The target is a helix-turn-helix domain-containing protein from Burkholderiaceae.

Target sequence: MPGISKRQTMSLEAQRKLALDALLNGPKHTYHFRALGCSHPAARVQELIRMGFPIVSSRITATDSDGFTHHGVAMYELLPDKPQRDLFSEPETIQ

Starting minibinder sequence: NPIPFDDIEEMADAFFIVMFKADGDPEKARKELEKQGMSRSQLRRVLRKLRRDVERGISLGDDGEELFLKFEDWFNSQ

Structure prediction before any mutation:
Amino acid sequence: MPGISKRQTMSLEAQRKLALDALLNGPKHTYHFRALGCSHPAARVQELIRMGFPIVSSRITATDSDGFTHHGVAMYELLPDKPQRDLFSEPETIQ
Amino acid sequence: NPIPFDDIEEMADAFFIVMFKADGDPEKARKELEKQGMSRSQLRRVLRKLRRDVERGISLGDDGEELFLKFEDWFNSQ
């Protein structure tokens, strides 16, 4: 058995970037992150929380891409520290 | 009333959410998972899935792997 078949696993940094970008566009559930290639959304989100992003979770009922309804699906949301208009008023992080 | 878990990916995600909220305390996490409706057999399935992920090189991340190994060790000692 070839135990060396390539596993097409995105780096953790790439997974975090995709997850953060997705959360900047609104709340997302776990199926969304898995479709992006995030293998363990809760672990990726926790890493983002440690980096200072205020992300919360809740459980919802969701329908997957195959049409099956699932209960207890985690929903993640990035909370604003400040009003969104600050993002449009000044370039972030020039310093 | 608790909504039963019906998906291994969602059970694994719930496991991590609870472990992180419990600050990595396996006993607190186990109590919370029971409260949310995860049976002992479902939890065993989650742990087997996570073990397979680790063996296949699918990273849980430094924090995730540490939490998984800690919980697995605690769980097996029960």
């Amino acid at each position: 058995m070839p135990g060396i078949s390539k596993r097409q696993t995105m780096s953790l940094e790439a997974q975090r970037k995709l997850a953060l970008d997705a959360l900047l566009n609104g709340p997302k559930h776990t199926y969304h992150f898995r479709a992006l290639g995030c293998s363990h959304p809760a672990a990726r989100v926790q890493e983002l929380i440690r980096m200072g992003f205020p992300i919360v979770s809740s459980r919802i009922t969701a329908t997957d891409s195959d049409g099956f309804t699932h209960h207890g699906v985690a929903m993640y949301e990035l909370l604003p520290d400040k009003p969104q208009r600050d993002l449009f008023s000044e370039p972030e992080t020039i310093q | 009333n608790p909504i039963p878990f019906d998906d291994i990916e969602e059970m694994a995600d719930a496991f991590f959410i609870v472990m992180f909220k419990a600050d990595g305390d396996p006993e607190k996490a186990r109590k919370e998972l029971e409260k949310q409706g995860m049976s002992r057999s479902q939890l065993r399935r989650v742990l087997r899935k996570l073990r397979r992920d680790v063996e296949r090189g699918i990273s849980l991340g430094d924090d995730g792997e540490e939490l998984f190994l800690k919980f697995e060790d605690w769980f097996n000692s029960q």

Every structure and every reported effect on binding comes from computation rather than experiment.

Step 1 introduces Ile17Arg + Gln36Arg into the binder, and the variant ranks lower than the starting design. Ile17, in helix 1, only grazes the target, whereas Arg17 packs against target Ala74 and Ile94 and hydrogen bonds to the backbone of Gln95. In helix 2, Gln36 hydrogen bonds to target Arg59, and Arg36 replaces that bond with two positive charges in close proximity. Binder Ser59 gains a backbone hydrogen bond to target Ser39, while binder Asp13 loses its bond to Tyr76. Repulsion at Arg59 plausibly contributes to the decline, and the starting sequence remains the working design.

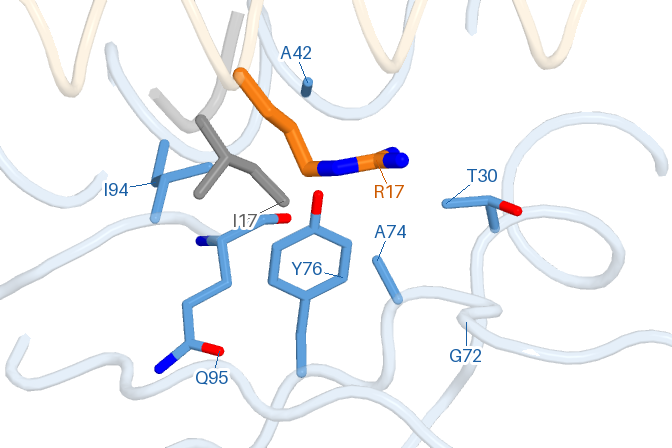
Ile17Arg near target Ala74, Tyr76, Ile94 and Gln95, with the old side chain in gray, the new one in orange and target residues in blue. Here and below, any dashes link polar atoms that lie close in one sampled model; the text goes by what most predictions agree on, which may be fewer bonds.

Step 2, Glu10Phe + Asp63Leu, is predicted to be neutral and is not adopted. In helix 1, Glu10 hydrogen bonds to target Thr30 and packs against Thr30, Tyr31 and Val73. Phe10 rests against Tyr31, His70 and Val73, and binder Asp13 now bonds to Thr30. Leu63, in helix 4, still touches target Arg50 but cannot form the salt bridge that Asp63 makes. The new contacts may offset the lost polar ones.

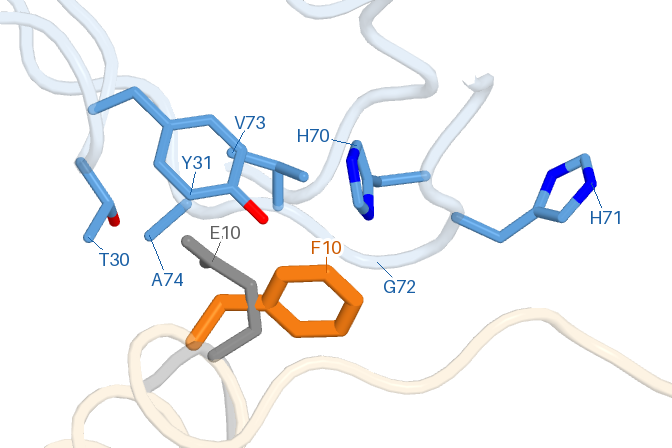
Glu10Phe with target Thr30, Tyr31, His70 and Val73.

With Asp13Asn + Leu60Tyr in step 3, the modelled interface deteriorates sharply. Asp13 of the working design packs against target Thr30 and Ala42 and hydrogen bonds to Tyr76 and the Ala42 backbone. Leu60, in a binder loop, lies against target His40 and makes a backbone hydrogen bond to Arg44. The variant cannot be placed reliably on the target, so its contacts are unknown. Either the loss of the carboxylate or the bulk of tyrosine could be responsible, and both mutations are discarded.

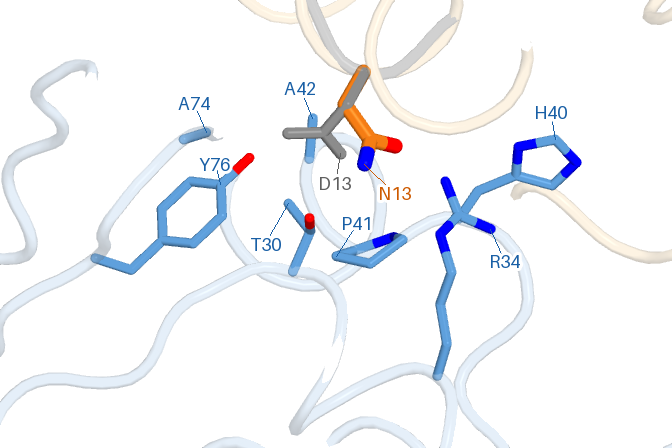
Asp13Asn, overlaid on the earlier design's pose, with target Thr30, Ala42 and Tyr76.

Step 4 tests Ile3His + Asp53Leu, which ranks far lower and is rejected. Ile3, in the binder's N-terminal loop, has only marginal contact with target Arg59, His71 and Gly72. Asp53, in helix 3, hydrogen bonds to target His40, something a leucine side chain cannot do. That loss is a reasonable suspect, but the variant has no dependable pose and His3 may also contribute.

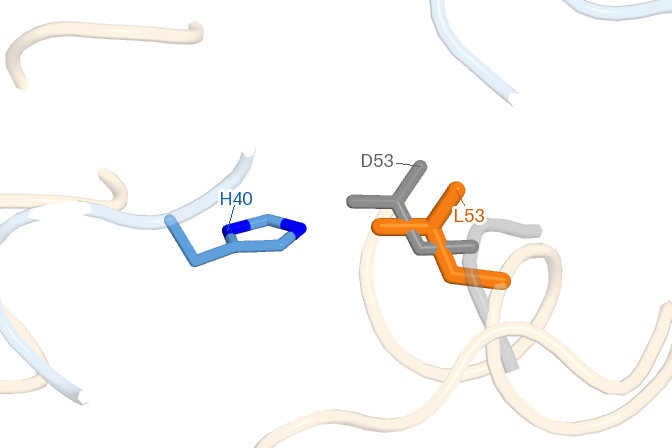
Asp53Leu beside target His40.

In step 5, Phe5Asp + Phe20Thr is predicted to be deleterious. Binder Phe5 is a loop residue that just brushes target Arg59, while Phe20, in helix 1, packs against Ala43 and Gln46 on a target helix. Both mutations exchange an aromatic ring for a small polar group. The variant's placement is too uncertain to show which matters, and the working design is unchanged.

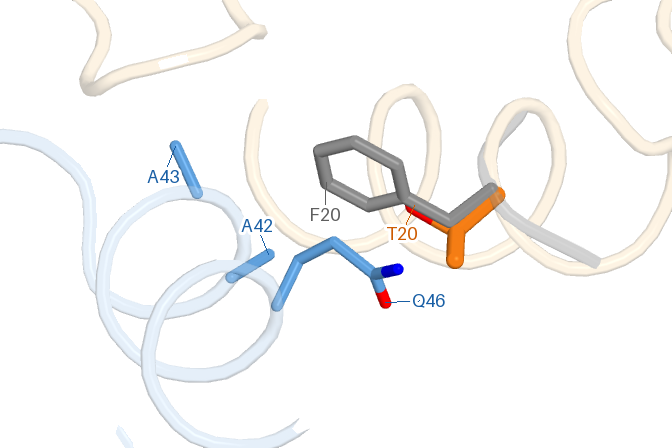
Phe20Thr, overlaid on the earlier design's pose, with target Ala42, Ala43 and Gln46.

The modelled interface deteriorates in step 6 with Asp6Gln + Asp53Gln, and the pair is dropped. Asp6, in the N-terminal loop, lies at the edge of the target strand that carries Thr69, His70 and His71. Glutamine can still hydrogen bond, but it is longer than aspartate and uncharged, so it may reproduce the bond from Asp53 to target His40 poorly. No reliable pose is available to confirm this.

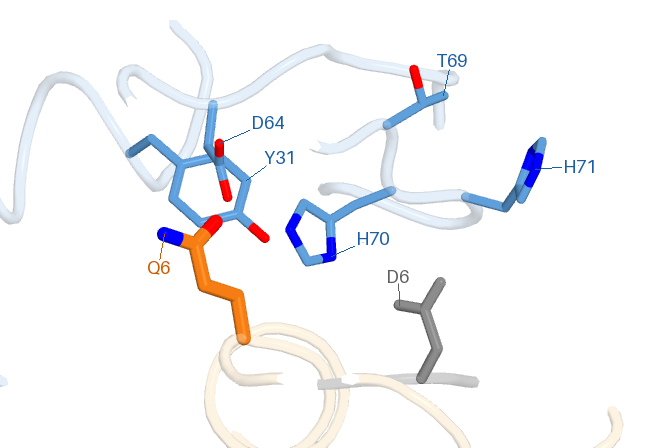
Asp6Gln, overlaid on the earlier design's pose, with target Thr69, His70 and His71.

Step 7, Asp53Ser + Arg56Asp, ranks lower and is set aside. Both positions lie in binder helix 3, where Arg56 makes only slight contact with target Arg7. Serine may be too short to bond to target His40 as Asp53 does, although the pose is again uncertain and the charge reversal at position 56 could have its own effect.

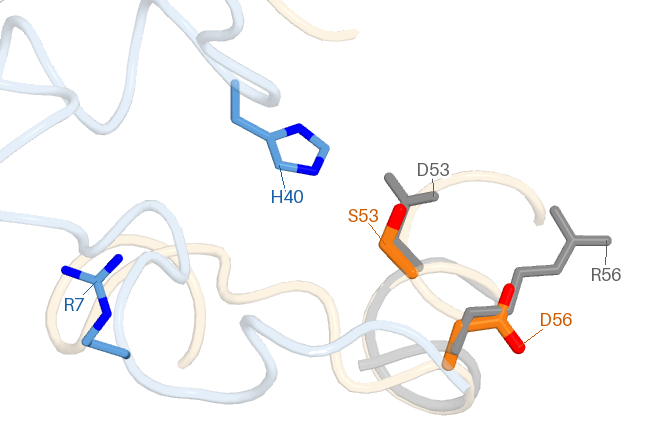
Asp53Ser + Arg56Asp with target Arg7 and His40.

Step 8 combines Ile3Thr + Phe20Lys and is predicted to be severely damaging. Threonine makes the lightly contacting position 3 smaller and more polar, and lysine puts a flexible, positively charged chain where Phe20 covers target Ala43 and Gln46. A charge may suit that surface poorly, but the model yields no trustworthy arrangement from which to judge. Neither mutation is kept.

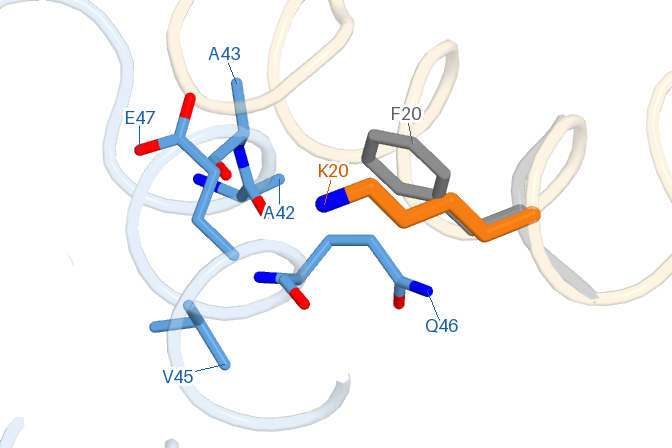
Phe20Lys, overlaid on the earlier design's pose, with target Ala43, Gln46 and Glu47.

Glu10Ser + Asp13Ser, in step 9, ranks far below the working design and is discarded. It removes two carboxylates from one face of binder helix 1, which between them hydrogen bond to target Thr30, Tyr76 and the Ala42 backbone. The short serines probably cannot reach the same partners, though the variant's position on the target is unresolved. As in step 3, a large decline accompanies a pair that replaces Asp13.

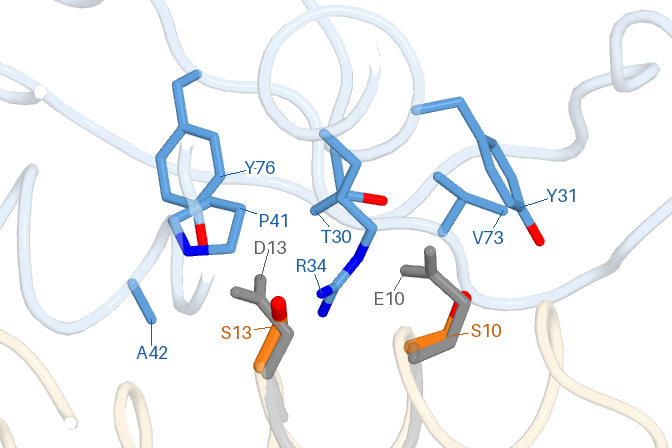
Glu10Ser + Asp13Ser, overlaid on the earlier design's pose, with target Thr30, Tyr31, Ala42 and Tyr76.

In step 10, Glu9Trp + Glu10Ala is predicted to be beneficial. Glu9, in helix 1, packs against target Arg34 and forms a backbone hydrogen bond with it, and Trp9 retains only the packing. Ala10 gives up the contacts of Glu10 and merely grazes target His71, Gly72 and Val73. Elsewhere on the binder, Asp6 now packs against target His71, and Asp13 bonds to Thr30 instead of Tyr76. The lost contacts do not explain a gain, but a smaller residue at position 10 may let its neighbours settle more favorably. This variant becomes the working design.

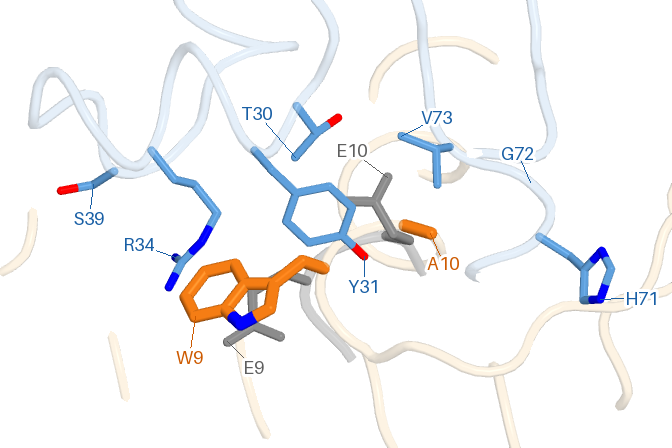
Glu9Trp + Glu10Ala with target Thr30, Arg34, Gly72 and Val73.

Step 11 applies Phe20Leu + Asp63Pro, and the modelled interface deteriorates markedly. In the working design, Phe20 packs against target Gln46 and Asp63 forms a salt bridge with Arg50. Proline removes that charge and restricts the backbone in helix 4. Since the pair containing Asp63Leu is neutral in step 2, backbone strain seems a likelier problem than charge loss alone. The variant has no reliable pose, however, and Leu20 may share the responsibility. It is not retained.

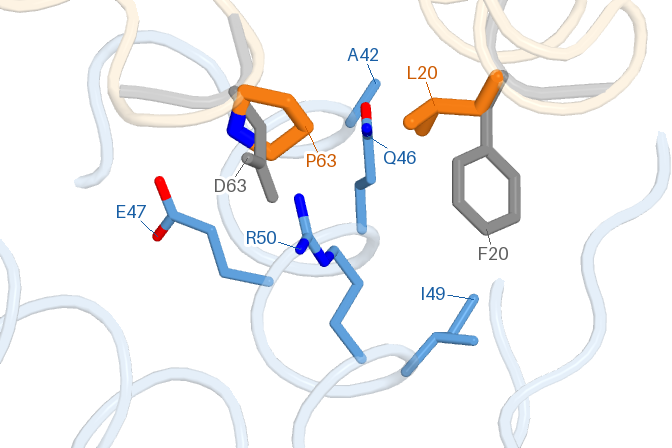
Phe20Leu + Asp63Pro, overlaid on the earlier design's pose, with target Gln46, Glu47 and Arg50.

Step 12, Ala10Asp + Phe20Gly, is predicted to be tolerated, with no clear gain, so the working design stands. Asp10 hydrogen bonds to target Tyr31 and packs against Gly72 and Val73, while Gly20 loses nearly all contact with Gln46. Binder Pro4 gains a backbone hydrogen bond to target Arg59, Asp6 bonds to His71 and Phe16 packs against Ala42, although binder Ser59 leaves target Leu12. These gains may compensate for the missing ring, which is evidently not indispensable in the model.

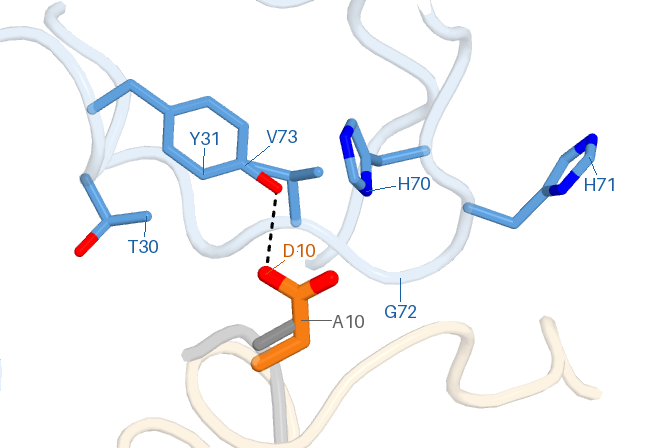
Ala10Asp with target Tyr31, Gly72 and Val73.

Asp53Glu + Leu60Arg ranks lower in step 13 and is not carried forward. Glu53 preserves the hydrogen bond to target His40 and also packs against it. Arg60 loses both the His40 packing and the backbone bond to Arg44 that Leu60 provides, and only skims target Leu12. Binder Ala10, Asp13 and Phe16 gain contacts with target Gly72, the Ala74 backbone and His40, respectively, while Ile17 loses Tyr76 and Ser59 loses Leu12. The weakened loop contacts appear the more likely cause.

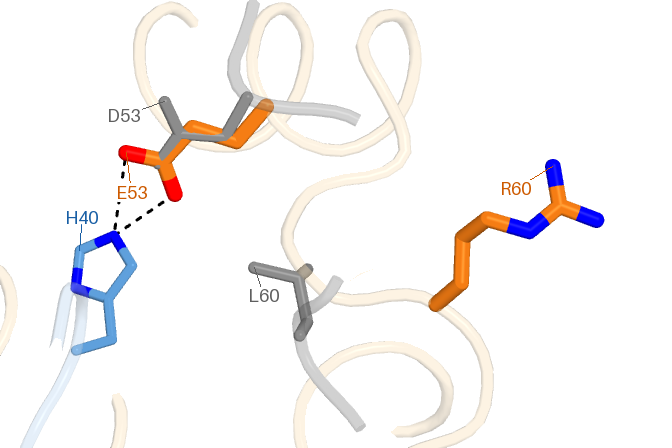
Asp53Glu + Leu60Arg beside target His40, with the old binder overlaid on the new pose.

Step 14 introduces Trp9Asp + Asp63Glu, and the modelled interface improves. Whereas Trp9 only packs against target Arg34, Asp9 also forms a salt bridge with it. Glu63 maintains the salt bridge to target Arg50 with a longer side chain. Binder Asp7 gains packing against target Tyr31, and binder Lys49 comes close to the like charge of Arg34. The new ion pair is a plausible source of the gain, although it is not tested alone. Both mutations enter the working design.

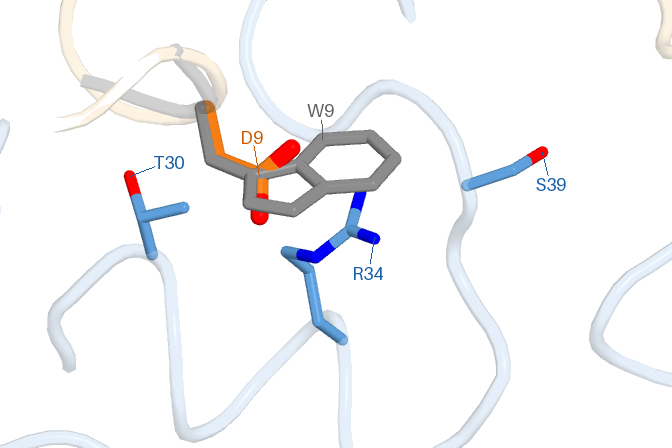
Trp9Asp with target Thr30, Arg34 and Ser39.

In step 15, Lys49Glu + Ser59Lys is predicted to be neutral. Glu49, in binder helix 3, removes the positive charge near target Arg34 but forms no persistent contact of its own. Lys59, in the following loop, packs against target Leu12 as serine does. Relieving the apparent repulsion brings no evident benefit in this pair, and the working design keeps Lys49 and Ser59.

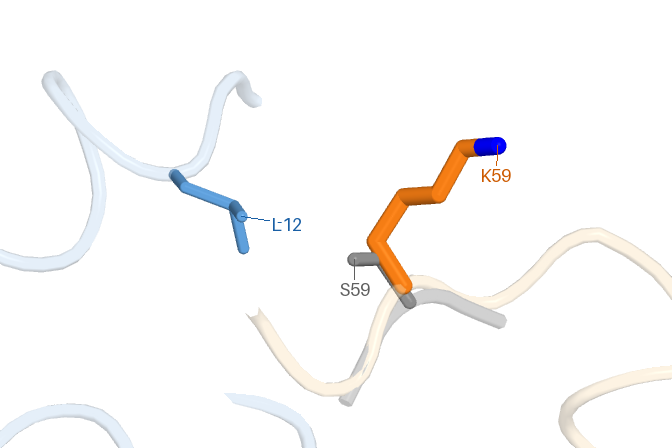
Ser59Lys beside target Leu12.

Step 16, Phe20Glu + Ile58Arg, ranks much lower and is rejected. Glutamate places a charge where Phe20 packs against target Ala43 and Gln46. Arginine adds another in the binder loop, where Ile58 lightly touches target Ser39 and His40. The variant cannot be positioned with confidence, so the cause is unclear, but the result resembles that of the pair containing Lys20 in step 8.

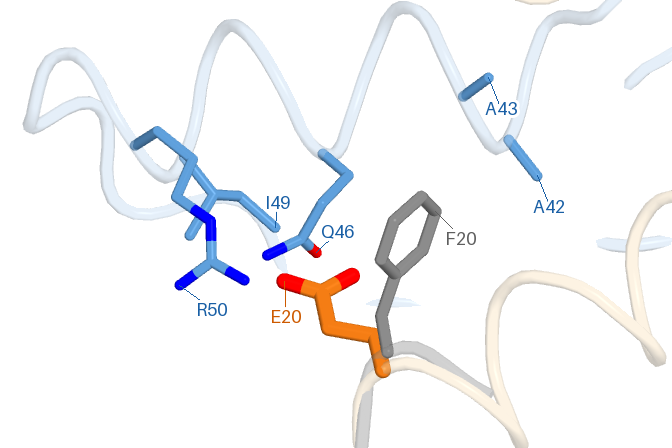
Phe20Glu, overlaid on the earlier design's pose, with target Ala43, Gln46 and Arg50.

Asp6Ser + Phe20Leu, in step 17, is predicted to be deleterious. Ser6 keeps the packing on target His70 and the hydrogen bond to the His71 backbone seen with Asp6, and adds a bond to His70 and a backbone-to-backbone bond with His71. Leu20 still touches target Gln46 but no longer reaches Ala43. The extra bonds may fail to offset that loss or the removal of the Asp6 charge, and neither mutation is adopted.

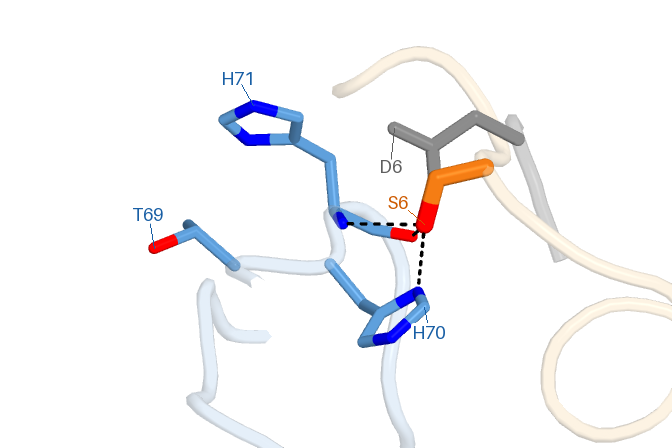
Asp6Ser with target Thr69, His70 and His71.

With Phe20Trp + Leu60Lys in step 18, the modelled interface deteriorates, and the working design is retained. Trp20 extends the packing on target Ala43 and Gln46 to include Ala42. Lys60 keeps the His40 packing and the backbone bond to Arg44, and binder Ser59 gains a backbone hydrogen bond to target Gln8. These contacts do not account for the decline. One possibility is that a positive charge at position 60 is unfavorable so near target Arg44, which would also fit step 13.

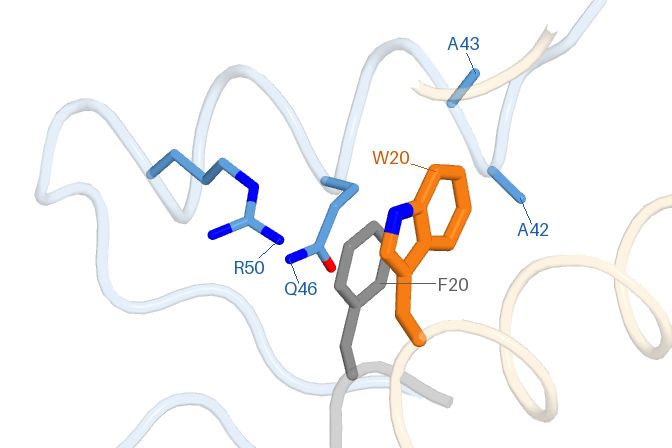
Phe20Trp with target Ala42, Ala43 and Gln46.

Step 19, Ala10Val + Arg56Asn, is predicted to be advantageous and becomes the working design. Ala10 packs against target Val73, and the larger, branched Val10 reaches Gly72 as well. Position 56 has no stable target contact as either arginine or asparagine. Binder Pro4 gains packing against target His71 and Phe16 against His40, while Ile17 loses Tyr76. A closer fit to the target strand may explain the improvement, although an indirect effect of Asn56 cannot be excluded.

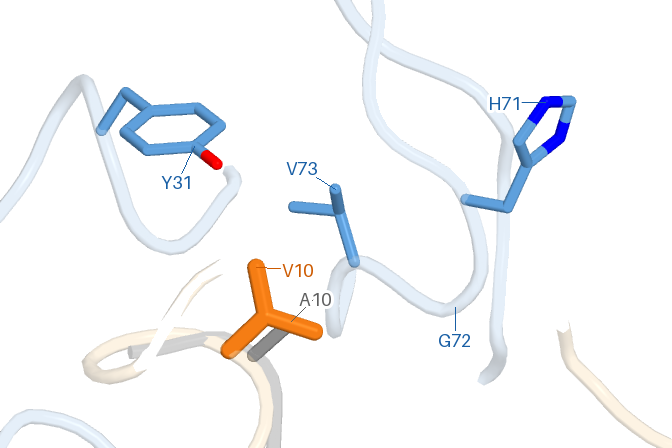
Ala10Val with target Tyr31, His71, Gly72 and Val73.

The design from step 19 is the best overall. It ranks far higher than the starting design, has a confidently predicted interface, and differs from the start by Glu9Asp + Glu10Val + Arg56Asn + Asp63Glu.

Final minibinder sequence: NPIPFDDIDVMADAFFIVMFKADGDPEKARKELEKQGMSRSQLRRVLRKLRRDVENGISLGDEGEELFLKFEDWFNSQ

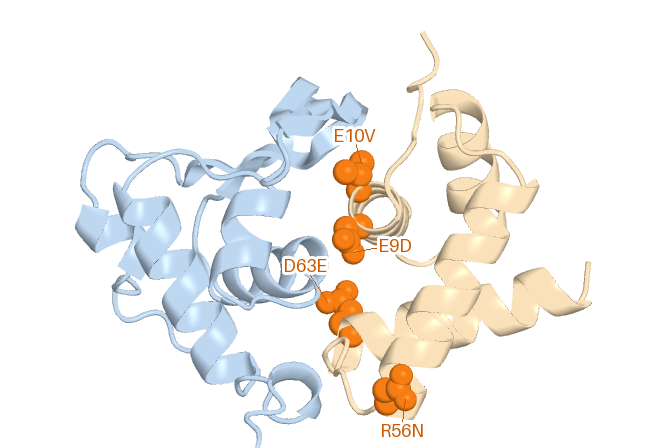
The final complex, with the target in pale blue, the binder in pale orange and the side chains that differ from the start as orange spheres.

The predictions favor a binder that meets this target's arginines and polar groups with acidic side chains. Asp9 pairs with target Arg34, and Glu63 with Arg50. Asp13 hydrogen bonds to target Thr30 and the Ala42 backbone, Asp53 to His40, Asp6 to His70 and Asp7 to Tyr31, while the neutral Gln36 bonds to Arg59. Every pair that replaces Asp13 or Asp53 ranks lower, which argues for keeping both.

Between these polar contacts, the models favor nonpolar packing. A compact valine at position 10 fits target Gly72 and Val73, although that position accepts varied side chains. Ile3 and Pro4 rest against target His71, Ile17 against Ala42, and Phe16 and Leu60 against His40, with Leu60 also making a backbone bond to Arg44. Phenylalanine is the best-supported choice at position 20, over target Ala43 and Gln46, even though one variant tolerates glycine there.

The predictions disfavor variants with a positive charge at position 36 or 60, either charge at position 20, or proline at position 63, and additional contacts do not by themselves ensure a higher rank. Because every step changes two residues, each of these preferences is an inference from paired mutations.